# Mutating an antibody Fv against the FAD-binding protein C1783.01

The target is the uncharacterized FAD-binding protein C1783.01 from Schizosaccharomyces pombe.

Target sequence: YGIFAAPILDVRVLTNPGAVKRTYNLCLDISKYPLLEGKDWKIGGSFGIMPPNSDAEVLHLAHLLKIPQHELYVTKVLRTNGGRWPTIWGEDKPRCLYTSLYHIFKWCSDFISKPPTKSLIRLLAEHTLNPVEKSVLLALSDFRQDESYCRICTQSCVTLPDILEAFPSCHPPVDHLISALPQLMPRWYSISNDPSLANKRLEMAFTVQEYHSPNGQSRTGICTGFLEDLALAFLKARHDGSLANKKFTVPMFRGVQQNPFAK

Starting antibody, with each chain numbered sequentially: VH: EVQLVQSGAEVKKPGESLRISCKGSGYSFTDYWMHWVRQAPGQGLEWMGIIYPGDSDTGYNQKFKGRVTISADKSISTAYLQWSSLKASDTAMYYCARLGTDFWKGSYPFDYWGQGTLVTVSS VL: AIQLTQSPSSLSASVGDRVTITCSATSSVRYMHWYLQKPGQSPQLLIYDASNRATGVPDRFSGSGSGTDFTLKISRVEAEDVGVYYCQQYNSYPLTFGQGTKVEIK

A model of the two together, with the target as the first chain:
Amino acid sequence: YGIFAAPILDVRVLTNPGAVKRTYNLCLDISKYPLLEGKDWKIGGSFGIMPPNSDAEVLHLAHLLKIPQHELYVTKVLRTNGGRWPTIWGEDKPRCLYTSLYHIFKWCSDFISKPPTKSLIRLLAEHTLNPVEKSVLLALSDFRQDESYCRICTQSCVTLPDILEAFPSCHPPVDHLISALPQLMPRWYSISNDPSLANKRLEMAFTVQEYHSPNGQSRTGICTGFLEDLALAFLKARHDGSLANKKFTVPMFRGVQQNPFAK
Amino acid sequence: EVQLVQSGAEVKKPGESLRISCKGSGYSFTDYWMHWVRQAPGQGLEWMGIIYPGDSDTGYNQKFKGRVTISADKSISTAYLQWSSLKASDTAMYYCARLGTDFWKGSYPFDYWGQGTLVTVSS
Amino acid sequence: AIQLTQSPSSLSASVGDRVTITCSATSSVRYMHWYLQKPGQSPQLLIYDASNRATGVPDRFSGSGSGTDFTLKISRVEAEDVGVYYCQQYNSYPLTFGQGTKVEIK
């Protein structure tokens, strides 16, 4: 199944202002979703959302990598190795992509939701000019010991941008960086209504996931942060009377039912 | 047409201060690293240090650390190399050089050089 | 610091000769660049990343090598090729240049 840009029809805030948790209900228009013959949506089923990185995060990463802003949007030819990267949604065959760094960082690369892997940190170390910075990155990437890596990277919620900011002499080749970064993965949500009985409207609820960066800054989960930004923008446009001039969409796809006996 | 235009030749005495300049044009000055390279008379090239004009992040060759200051004024697209107290051994040609960015391949040559500033320090 | 040693230190060639210049590093270098400084001029980029010609550089210039050993070749030297050739590593601070190879056209 392809990714479908589902229009937001309505947003409801399910929690009071100032509540510990922020929970929203989204109503999505799936009337134009391309379903295979004989398949339909079911209550209690699941669907996937493909969360992009925010523009702010993409621009921040480009700044840290010292990529000139105009170069971020230039179309390039990228030859994939097949499998999970660089592909949108799990394409496993080698091909040429005609895309930009902006599109790759926006939609394809997960540099926020997980700490950098040891292999990614090793790549960064190999392209770090300052010997002191390099030695620290080599120690973090040491496959013989996990103690420093777990304490600093995993337990402190360190991201790739956090490392690049701390190690300013690190200038990795972007083509190797893209190959080493994890692919953005879908997030799965439950359908809370029966869209076949509700004029092809899909309802779902989500709660914003929050955590803190190493320097104490509040951060949100990539998908629930994305959904909250859309929800708040929709509510603002509805309040301003500008909904008719704006388009709010969620990139989604139908869940695949697993056959427990197929393997 | 990327250009790096350096300030003119200087004749100084030991102990005097000096600031020489490098003005970049024809490109986004704050988006490229700038290096300083010296060449003593009859000698080869020697790397002195680097600056990122966008945030003034600087680095020095240890040989020159504490002896020179590298800075930039991004409002006028100009990088600077400064001594507080010159020595006779500072007599050299000084070049600014822009770091070329093939960020896809991670290749960073000095793709454009200033014309050089000759600094002569003698009594 | 990574030291770069060029060989030869100087040479004299006739127009049409093949010229070979080597650069040896004291440790492995990922990014090696070559510059030409013509008499009375600032250096200019010739070859970057061991083997790529800079814009406007004639195809008689070629570079090769990896690890610690790098080579610059001029297949048929011309009178305008006089000057001092420098290799330069961009692998670790401090950035370093070779001592230079002076090429004269006899």

All structures and binding changes here are computed predictions, not laboratory observations.

## Round 1

Q: Do glutamate in place of heavy-chain Asp102, tyrosine in place of heavy-chain Phe103 and serine in place of light-chain Asn91 make binding stronger, weaker or no different?

A: Much stronger, by prediction. This design becomes the template, the running best on which new mutations are made. Light-chain Ser91 gains a backbone hydrogen bond to target His127. Heavy-chain Tyr103 keeps the old ring's packing against target Leu101 and Val174 but loses Ile67, Pro68 and Glu71, while position 102 has no lasting contact either way. No single mutation can take the credit.

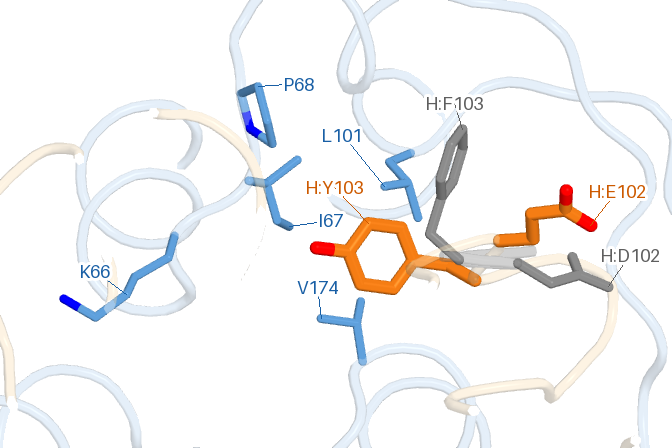
Heavy-chain Tyr103 and Glu102 (orange) are overlaid with the old side chains (gray), beside target Ile67, Pro68, Leu101 and Val174 (blue). Each close-up shows one of several predicted models, with close polar atoms joined by dashes; the discussion ignores those that don't recur across predictions.

## Round 2

Q: With alanine in place of light-chain Arg30, would the complex be more or less stable?

A: Less stable in the model, so the template stays. Arginine lies against target His176, which alanine hardly reaches. That lost packing probably outweighs new heavy-chain hydrogen bonds to target Lys76 and Val77.

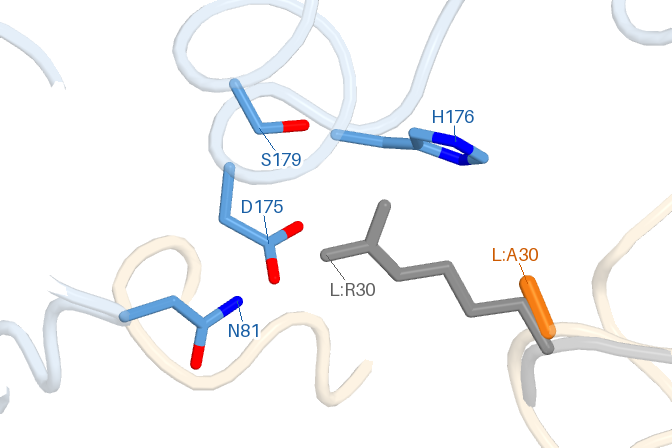
Alanine replaces light-chain Arg30 near target Asp175, His176 and Ser179.

## Round 3

Q: In your opinion, do aspartate in place of heavy-chain Glu102 and phenylalanine in place of heavy-chain Trp104 push affinity up or down?

A: Neither, the prediction suggests, and the template is kept. Phenylalanine covers tryptophan's patch of target Lys76, Leu78, Thr99, Ser100, Leu101 and Ile104, missing only Val77, so one ring seems enough. Heavy-chain Asp102 grazes target Lys76, and light-chain Arg30 loses its packing against target His176.

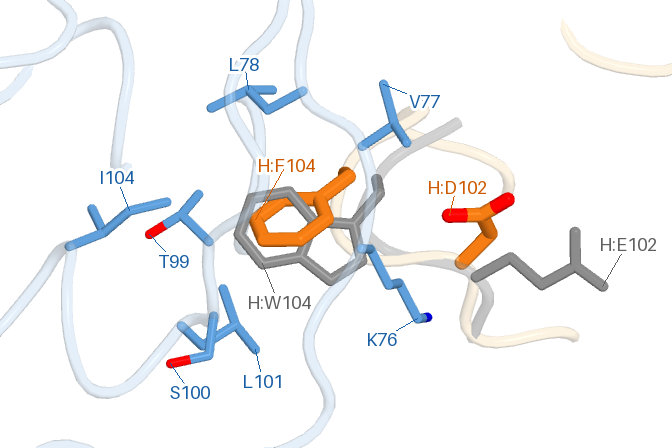
The new heavy-chain Phe104 and Asp102 appear with target Lys76, Leu78, Leu101 and Ile104.

## Round 4

Q: Where does serine in place of heavy-chain Gly106 belong: stronger binder, weaker binder or no change?

A: Slightly weaker, as computed, so glycine stays. Both residues only brush target Asp175. Heavy-chain Tyr108 gains a hydrogen bond to that aspartate's backbone, but heavy-chain Trp104 loses target Ile104, and light-chain Ser92 loses target Glu126. Glycine's flexibility may help the CDR-H3 loop settle.

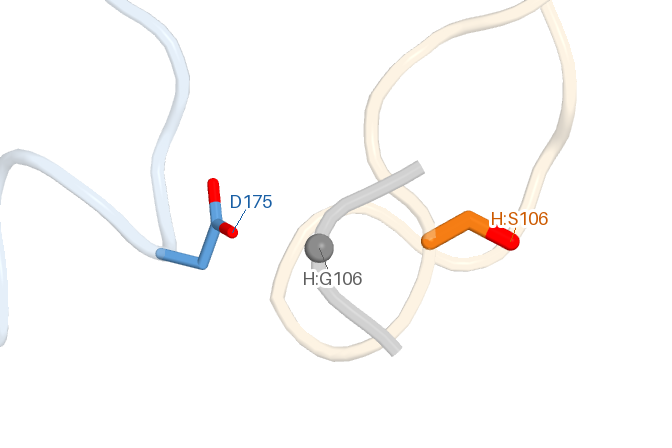
Serine replaces heavy-chain Gly106 beside target Asp175.

## Round 5

Q: If the heavy chain took arginine in place of Thr101 and tyrosine in place of Lys105, would the complex gain or lose stability?

A: It is predicted to gain a little, and this becomes the template. The old residues contributed almost no contact. Arg101 now packs against target Pro68 and pairs its positive charge with target Glu71. Tyr105 hydrogen-bonds to the same glutamate and rests on target Leu101. Either mutation could be responsible.

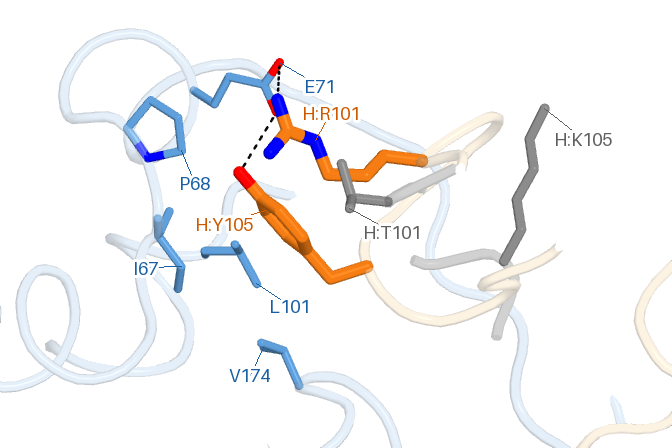
The new heavy-chain Arg101 and Tyr105 appear with target Pro68, Glu71 and Leu101.

## Round 6

Q: Which way does affinity move with histidine in place of heavy-chain Trp33, leucine in place of heavy-chain Gly59 and arginine in place of light-chain Ser92?

A: Far down, by prediction, and the template stands. Previously, heavy-chain Trp33 packed against target Lys66 and His171, while the other two positions only skimmed the target. The mutant cannot be placed reliably, so its contacts are unknown. Losing the broad ring or adding bulk at the other sites could each be to blame.

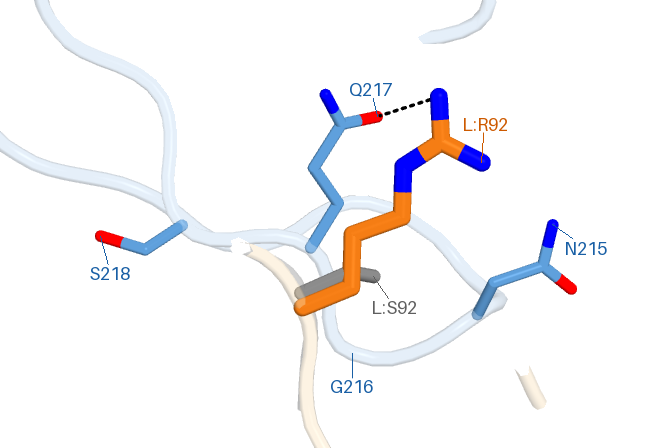
Arginine replaces light-chain Ser92 in an overlay with target Asn215, Gly216, Gln217 and Ser218.

## Round 7

Q: Is the binder stronger, weaker or unchanged with tyrosine in place of Asp31, histidine in place of Arg101 and leucine in place of Tyr105, all in the heavy chain?

A: About unchanged in the model, so none is kept. Tyr31 trades a hydrogen bond to target His70 for packing, and His101 does likewise with the salt bridge to target Glu71. Leu105 meets target Val77 instead of Glu71 and Leu101. A new salt bridge from heavy-chain Glu102 to target Lys76 may help offset the polar losses.

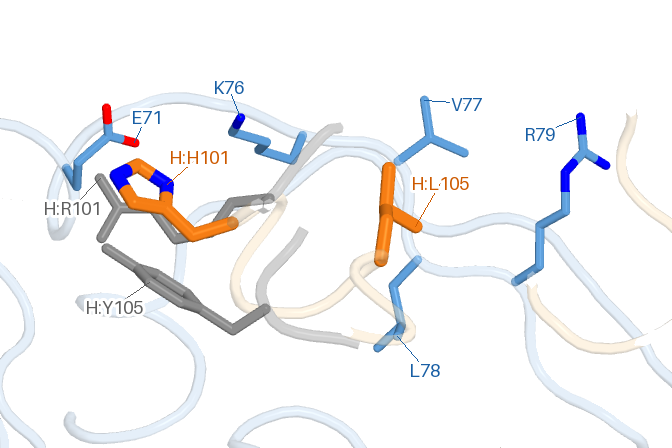
The new heavy-chain Leu105 and His101 appear with target Glu71, Lys76 and Val77.

## Round 8

Q: Would a heavy chain with lysine in place of Thr58, aspartate in place of Glu102 and lysine in place of Tyr105 make the complex more or less stable?

A: About equally stable, as computed, and the template remains. Position 58 has no persistent contact before or after. Lys105 gives up tyrosine's contacts, perhaps balanced by Asp102 forming a salt bridge with target Lys76.

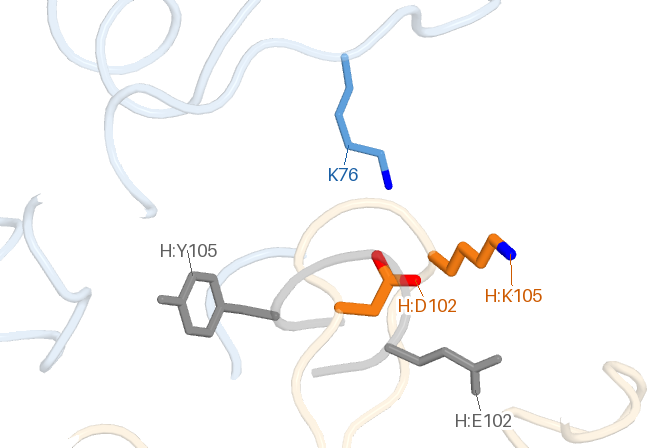
The restored heavy-chain Lys105 and Asp102 appear with target Lys76.

## Round 9

Q: Would you expect lysine in place of heavy-chain Tyr105, alone, to raise or lower affinity?

A: Predicted affinity hardly moves, and the template is unchanged. Tyrosine's contacts with target Glu71 and Leu101 vanish. Among other shifts, heavy-chain Arg101 gains packing against that glutamate. Tyr105 thus looks dispensable, making Arg101 the likelier source of round 5's gain.

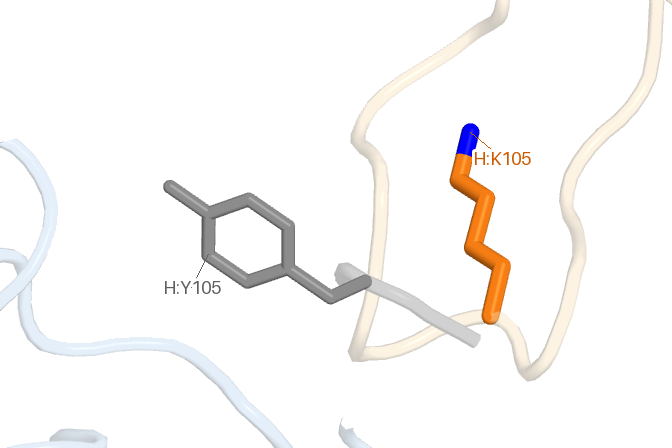
Lysine replaces heavy-chain Tyr105, with no target residue close enough to draw.

## Round 10

Q: How would you sort aspartate in place of heavy-chain Glu102: stronger, weaker or no change?

A: No real change is predicted, so the template holds. Neither acid keeps a target contact here, which may explain why the shorter side chain matters little. A few contacts gained elsewhere bring no evident benefit.

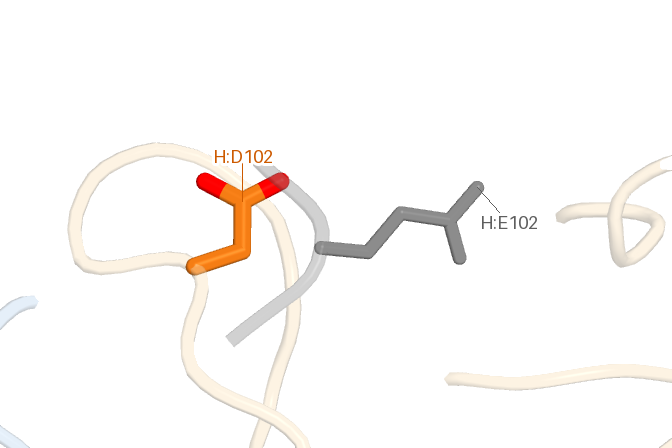
Aspartate replaces heavy-chain Glu102, with no target residue in drawing range.

## Round 11

Q: Does the complex become more or less stable when the heavy chain has aspartate in place of Glu102, leucine in place of Trp104 and lysine in place of Tyr105?

A: Slightly more stable, by prediction, and all three enter the template. Leucine keeps only target Lys76 and Leu101 from tryptophan's broad patch, and Lys105 makes only glancing contact. However, Asp102 pairs with target Lys76, heavy-chain Tyr103 hydrogen-bonds to the backbone of target Lys66, and heavy-chain Tyr108 bonds to target Asp175. The other two mutations were neutral earlier, so the smaller leucine may let the loop seat better, although it is never tested alone.

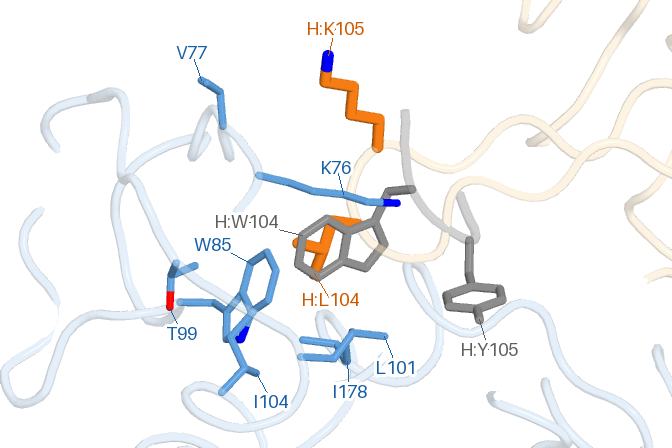
The new heavy-chain Leu104 and Lys105 appear with target Lys76, Val77 and Leu101.

## Round 12

Q: What is your view of tyrosine in place of heavy-chain Asp55: affinity up or down?

A: Sharply down in the model, so aspartate stays. It forms a salt bridge with target Lys66, which a bulky, neutral ring cannot reproduce. That loss is a plausible cause, but the mutant has no trustworthy bound structure to confirm it.

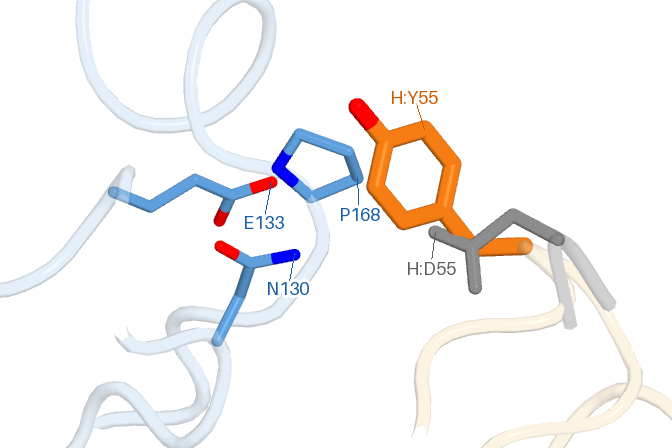
Tyrosine replaces heavy-chain Asp55 in an overlay with target Asn130, Glu133 and Pro168.

## Round 13

Q: Do phenylalanine in place of heavy-chain Leu104 and arginine in place of heavy-chain Lys105 give stronger, weaker or similar binding?

A: Similar predicted binding, and neither is adopted. Phenylalanine adds packing against target Leu78, Thr99, Ser100 and Ile104, while arginine merely grazes target Asp175. The salt bridge from heavy-chain Asp102 to target Lys76 and the hydrogen bond from heavy-chain Tyr103 to target Lys66 disappear, possibly cancelling the gain.

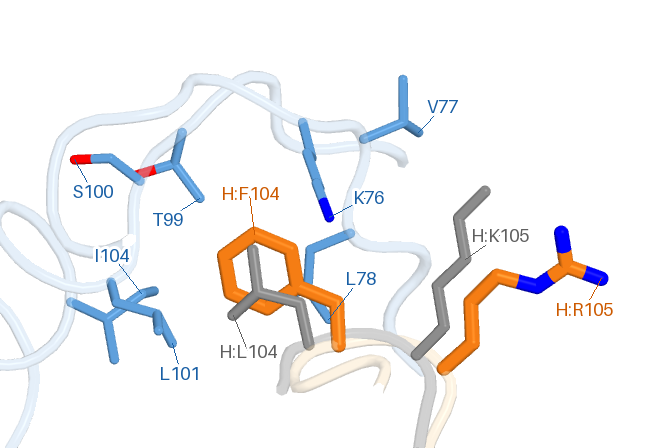
The new heavy-chain Phe104 and Arg105 appear with target Lys76, Leu78, Leu101 and Ile104.

## Round 14

Q: Would histidine in place of light-chain Ser91 leave the complex more or less stable?

A: About equally stable, as modelled, so serine stays. In this template it only brushes target Glu126 and His127. Histidine gains a backbone hydrogen bond to the latter, but the two polar contacts lost in round 13 go again, suggesting another even trade.

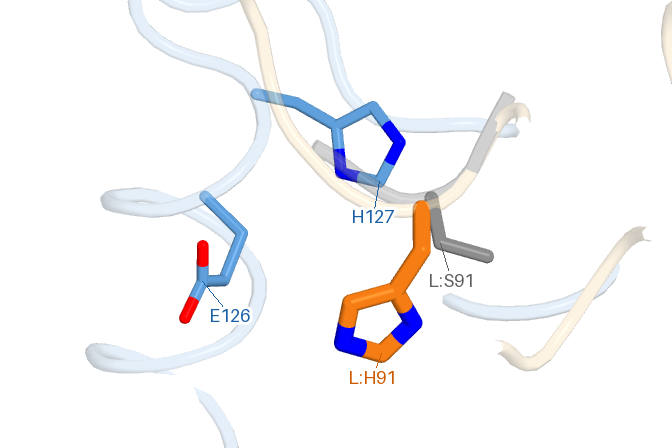
Histidine replaces light-chain Ser91 beside target Glu126 and His127.

## What this target wants

The best design comes from round 11: VH: EVQLVQSGAEVKKPGESLRISCKGSGYSFTDYWMHWVRQAPGQGLEWMGIIYPGDSDTGYNQKFKGRVTISADKSISTAYLQWSSLKASDTAMYYCARLGRDYLKGSYPFDYWGQGTLVTVSS VL: AIQLTQSPSSLSASVGDRVTITCSATSSVRYMHWYLQKPGQSPQLLIYDASNRATGVPDRFSGSGSGTDFTLKISRVEAEDVGVYYCQQYSSYPLTFGQGTKVEIK

It is predicted to bind far better than the start, with a confidently modelled interface. Its net mutations are heavy-chain Arg101, Tyr103 and Leu104, and light-chain Ser91.

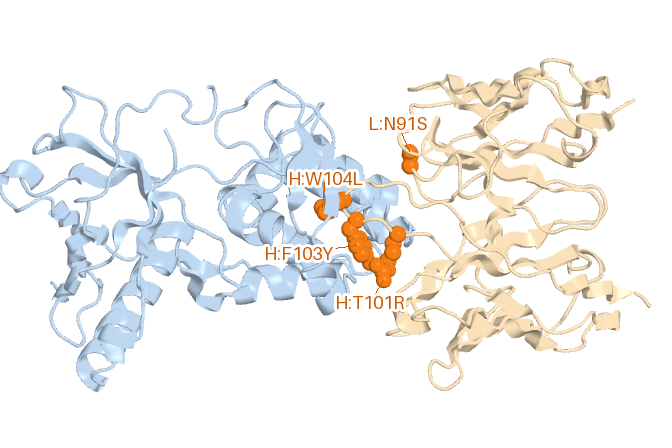
The final complex shows the target in pale blue, the binder in pale orange and the changed side chains as orange spheres.

The predictions favor complementary charges: heavy-chain Asp55 and Asp57 at target Lys66, heavy-chain Arg101 at target Glu71, and light-chain Arg30 at target Asp175 and His176. They also favor aromatic packing, with heavy-chain Trp33 against target Lys66 and His171, and heavy-chain Tyr103 against target Leu101 and Val174. Light-chain residues 90 to 93 add hydrogen bonds around target Glu126 and His127.

Heavy-chain position 104 suits a hydrophobic side chain, with leucine sufficient, while 102 accepts either acid and 105 tolerates variety. The predictions argue against tyrosine at heavy-chain 55, alanine at light-chain 30, the round 6 combination and, more mildly, serine in place of heavy-chain Gly106.